Side-chain recognition between a minibinder and a Nitrospirota ATPase

The target, an ATPase from Nitrospirota or possibly one domain of it, has the sequence: MKQVRPGVGRRKLRGPSNPRRSVPRQTDPYTSQRAITGPAACDVCHAIFEKKRWRFDQTAYEDLMAAKRPKLTTCPACNKIRDRYPEGVLALRWPGLSEHRRDVLGLLRKEETRAKKVNPLGRIMKIEETGKEWRVFTTSTKLAQRLGRELERAYHGASHYHWAHHDKLVRVVWEREA

The starting binder, 66 residues long, has the sequence: QKLTFEEVLEIVKEVLEEEDFGIEFDEERLRRIYERTKHIFSWYEMTKEERYQRLYNVIYYHLLRQ

The site centers on the target's strand residues V89, F137 and L169 and loop residues Y85, P86 and H165. Around them lie P29, Y30 and the charged D83, R84, K126, E128, K168 and R171. The binder lays its third helix across this surface, with further contacts from its second helix and loops. All structures and binding changes here are computed, not measured. Every mutation is in the binder, and each mutant is compared with the baseline, the best design so far.

In silico, E19I with N57M should sharply lower affinity for the target. In the baseline, E19 hydrogen-bonds to target H162 and forms a salt bridge with R171. Binder N57 hydrogen-bonds to the target's Y85 and H165 and to the backbone of P86 and K168. Hydrophobic replacements cannot reproduce this network, which may be why the mutant finds no reliable placement.

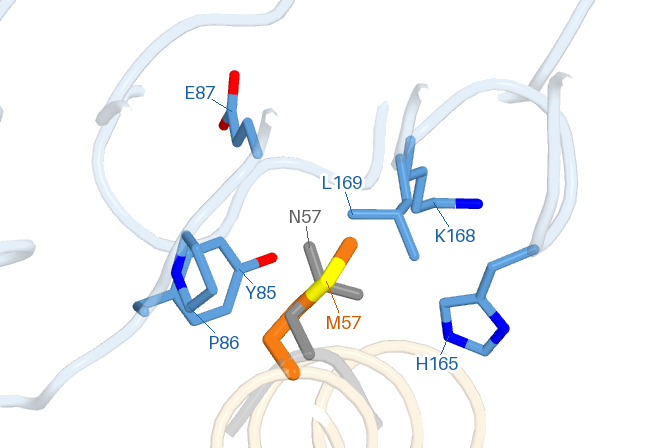
N57M near target Y85, P86, H165 and K168, with the old side chain gray, the new one orange and target residues blue. Only one of the repeated predictions is pictured each time, with dashes for its possible hydrogen bonds; the text follows the consensus of the predictions, so the two can differ.

Our model estimates that E18R with E50L greatly diminishes binding. Binder E18 only grazes target A164 and H165, and E50 has no lasting partner, yet the mutant's position becomes uncertain. The contacts do not explain the loss.

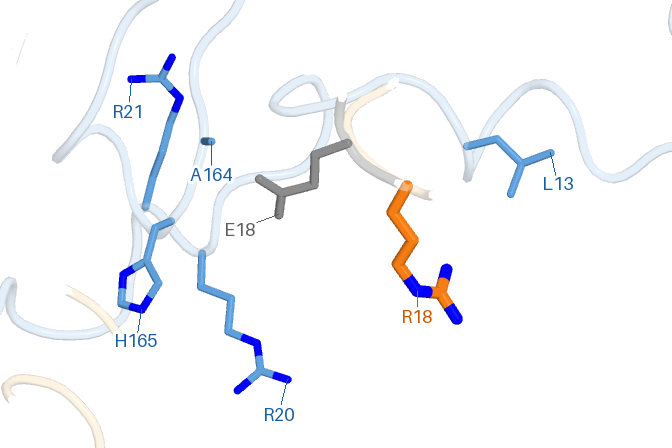
E18R near target R20, R21, A164 and H165.

With R54I and L64E, the predicted affinity falls steeply. Binder R54 lies against target P29, Y30 and Y85 and hydrogen-bonds to the P29 backbone, while L64 rests on target V89 and F137. Isoleucine cannot donate that bond, and glutamate brings charge to a nonpolar patch. Either could account for the lack of a dependable binding mode.

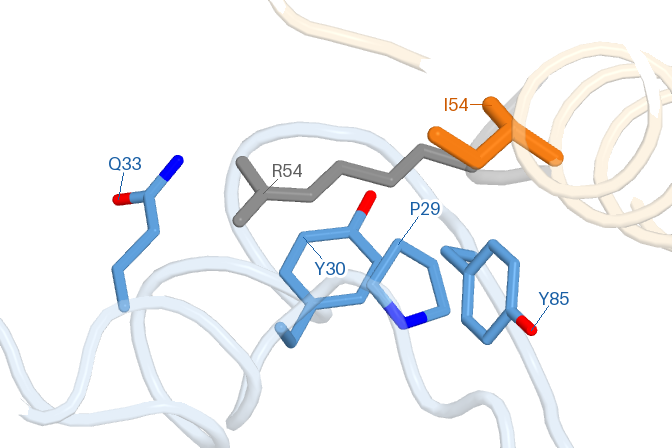
R54I near target P29, Y30, Q33 and Y85.

For E18Q with L64E, the binding outlook is likely negative. Glutamine alters a marginal contact with target A164 and H165, and again no clear binding mode emerges. The shared L64E is the natural suspect, since a carboxylate is costly to bury against target V89 and F137, but it is never tested alone.

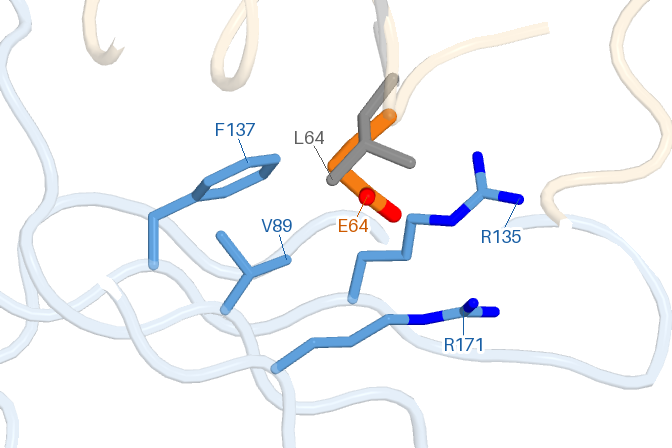
L64E near target V89, R135, F137 and R171.

Once E17M and E50Y are introduced, the modelled interaction weakens severely. Neither glutamate holds a persistent contact with the target, so no broken bond explains why the mutant cannot be placed with confidence.

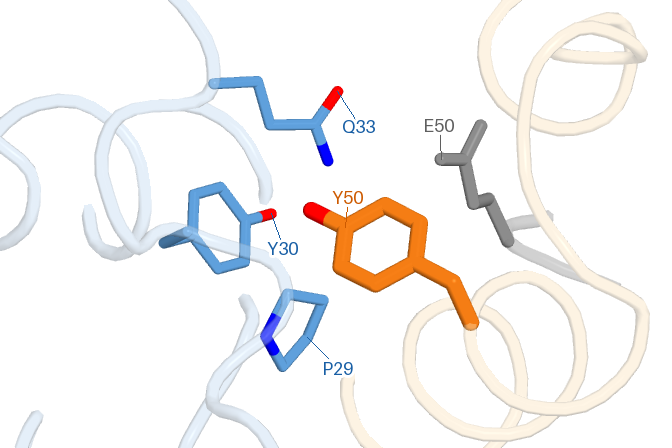
E50Y, overlaid on the baseline pose, near target P29, Y30 and Q33.

Under Y61F and R65E, the computed affinity moves upward. F61 keeps the tyrosine's packing against target R84, P86 and F137, so the hydroxyl appears dispensable. R65 pairs with target E128 but sits close to the like charges of R84 and K126. E65 reverses the arrangement, forming a salt bridge with K126 while lying near E128. Binder Q66 also gains packing on target E128 and T130 and a backbone hydrogen bond to E128. An acid plausibly suits this basic neighborhood, though the two mutations are not separated. Both enter the baseline.

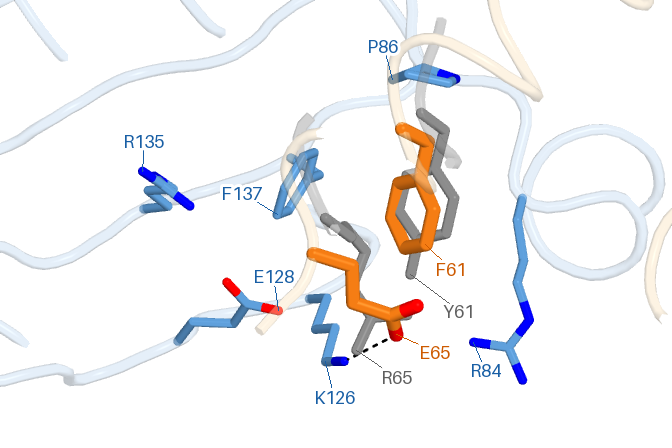
R65E and Y61F near target R84, P86, K126, E128 and F137.

In silico, E19L with Y60E should reduce affinity substantially. Leucine cannot make E19's polar bonds to target H162 and R171, and glutamate removes the ring that lies against target L169 and R171. No convincing complex results, and both losses may contribute.

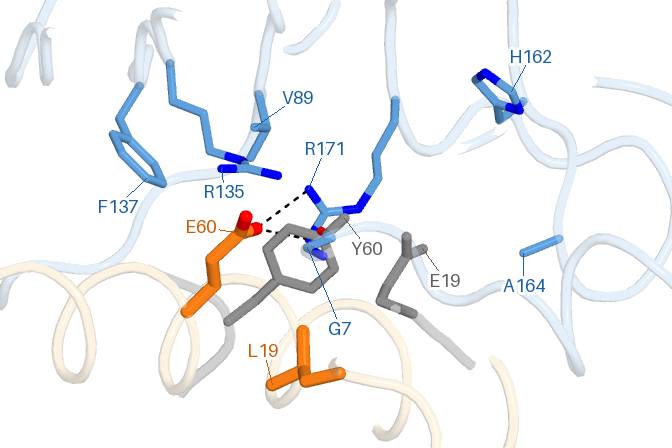
Y60E and E19L near target V89, F137, H162 and R171.

Our model estimates that E45K with Q53R diminishes binding markedly. K45 gives up a salt bridge with target R34 and finds no replacement. R53 trades glutamine's hydrogen bond and packing with target K168 for packing on H165, and the binder shifts. Added positive charge probably sits poorly near these basic target residues.

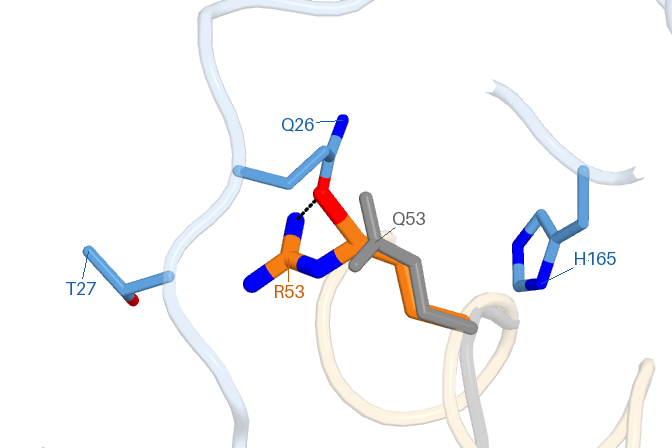
Q53R, with the old binder overlaid on the new pose, near target Q26, T27 and H165.

With E49L and Y60F, the expected affinity drops a long way, and the binder's placement becomes unclear. E49 has no regular target partner, and phenylalanine could in principle preserve Y60's packing on target L169 and R171. The contacts leave this unexplained, so a ring alone cannot be assumed to suffice at position 60.

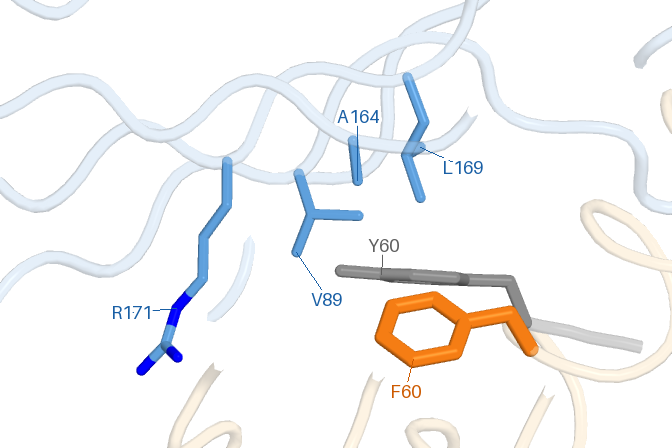
Y60F near target V89, A164, L169 and R171.

For F41M with E50A, the binding outlook is likely very negative. M41 loses the phenylalanine's light touch on target Y30 and D83, while A50 meets target P29 in place of glutamate's slight contact with Q33. The binder shifts, parting its I40 from target D83 and breaking the hydrogen bonds from its Q53 to K168 and its R54 to the P29 backbone. One small new contact apparently cannot repay these losses.

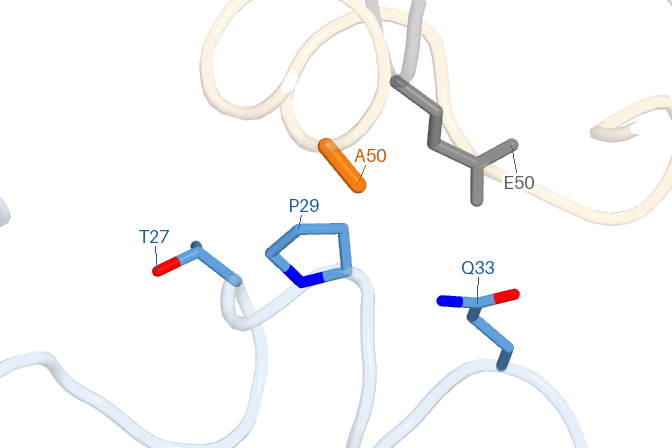
E50A near target T27, P29 and Q33.

Once E49V and R54Y are introduced, the interaction is predicted to weaken considerably. The previously free position 49 now touches target T27. Y54 retains packing on target P29, Y30 and Y85 and adds D83, but loses the bond to the P29 backbone. Despite further packing from binder E50 and Y56, hydrogen bonds from binder E18 and N57 to target H165, and from Q53 to target K168, disappear. Extra packing seems a poor exchange for these polar links.

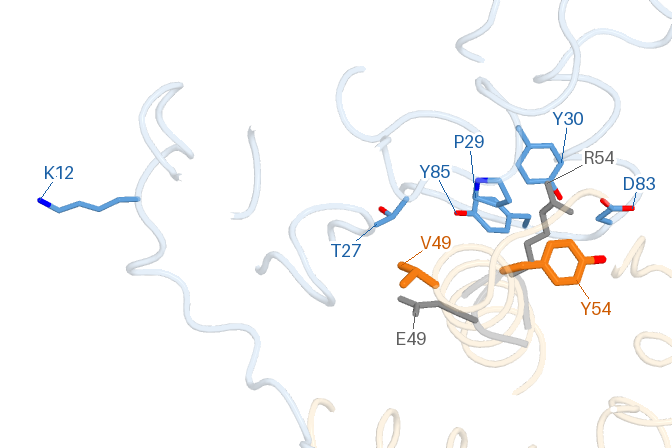
R54Y and E49V near target T27, P29, Y30, D83 and Y85.

Under H62E and Q66S, the modelled affinity moves upward. Where histidine only brushes target R84, E62 forms a salt bridge with it. S66 gives up packing on target E128 and T130 but keeps the backbone hydrogen bond to E128 and adds one from its hydroxyl. Elsewhere, binder F21 gains packing on target R171 and the Q53 backbone bonds to target Y85, while E18 loses its hold on target A164 and H165 and R54 its bond to P29. The new polar pairings plausibly outweigh the losses, and both mutations join the baseline.

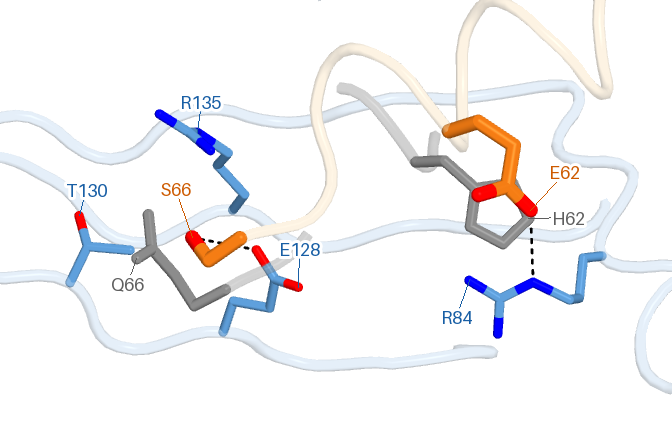
Q66S and H62E near target R84, E128, T130 and R135.

In silico, D20W with F21A should cut affinity heavily. Position 20 has no stable target contact as either residue, and alanine is too short to replace F21 against target R171. The binder shifts and gains some packing, but its E19 leaves target H162 and its F41 leaves D83. F21 may therefore help seat the loop carrying E19, although the bulky tryptophan could also disturb it.

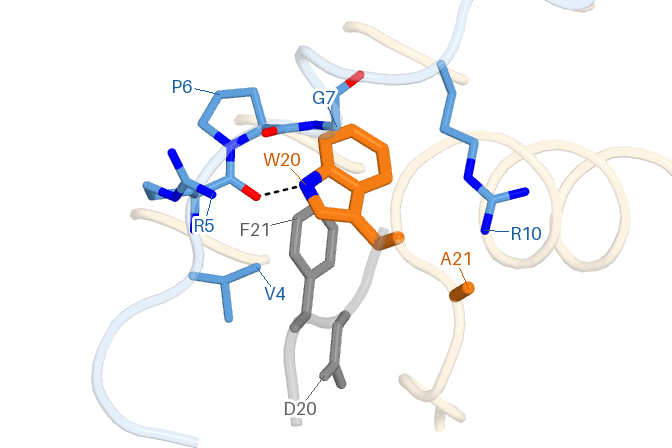
D20W and F21A, with the old binder overlaid on the new pose, near target V4, R5, P6, G7 and R10.

Our model estimates that F41Y with Y60E strongly diminishes binding, leaving no well-defined complex. In this baseline, F41 lies against target D83 and Y60 covers target V89 and L169. Glutamate would be a poor cover for these hydrocarbon side chains, but the added hydroxyl at position 41 may share responsibility.

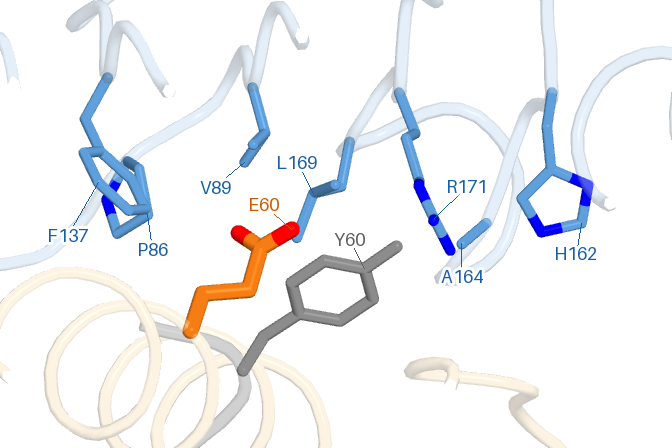
Y60E, overlaid on the baseline pose, near target V89, F137, L169 and R171.

With R54L and S66N, the predicted affinity falls. L54 contacts target Y85 instead of P29, and N66 keeps the backbone bond to target E128 but replaces serine's side-chain bond with packing. The binder shifts, gaining hydrogen bonds from its H39 to target R82 and D83 while its E19 leaves H162 and its F21 leaves R171. The displacement may cost more than it returns.

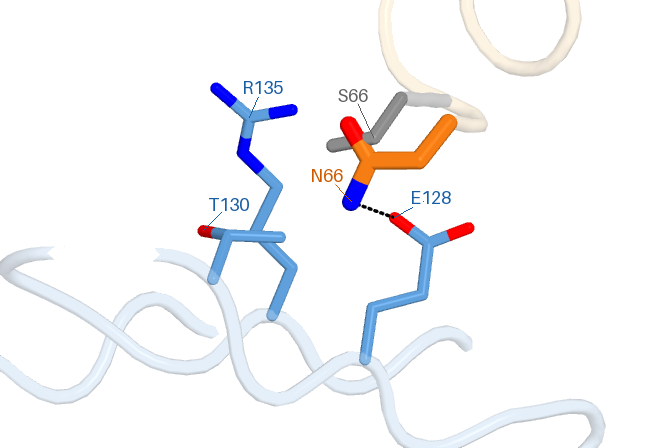
S66N near target E128, T130 and R135.

The best design overall carries Y61F, H62E, R65E and Q66S. It has a confidently modelled interface and is predicted to bind far better than the starting binder. Its sequence is: QKLTFEEVLEIVKEVLEEEDFGIEFDEERLRRIYERTKHIFSWYEMTKEERYQRLYNVIYFELLES

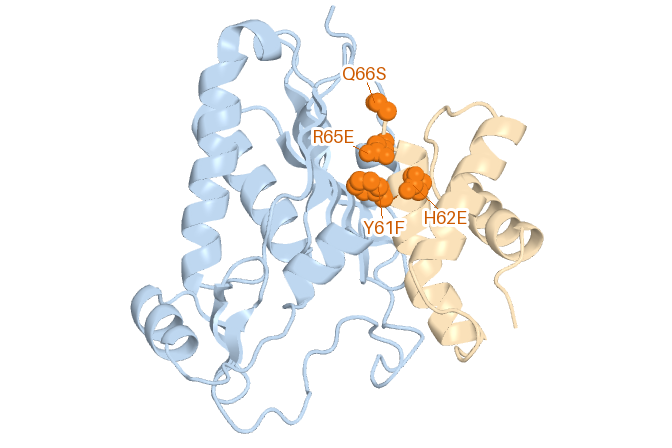
The final complex, with the target pale blue, the binder pale orange and side chains that differ from the start as orange spheres.

The predictions favor a binder whose third helix carries the interface, though paired mutations make each positional preference an inference. It needs nonpolar cover for the target's strands: Y60 on V89 and L169, an aromatic residue at 61 on R84, P86 and F137, and L64 on V89 and F137. Beside these, the binder's amides Q53 and N57 supply hydrogen bonds around target Y85, P86 and H165, and its R54 reaches target P29. At the C-terminal end, the predictions favor acids at 62 and 65 facing target R84 and K126, and serine at 66 bonding to E128. On the flanks, they favor keeping binder E19 and F21 at target H162 and R171, and binder I40 and F41 at target D83.

The computed results argue against acids at 60 or 64, added positive charge at 45 and 53, and hydrophobic replacements for E19, R54 or N57. Even binder positions with little target contact, such as 17, 49 and 50, cannot be assumed free to change, since every mutant that makes them more hydrophobic is predicted to bind much less well.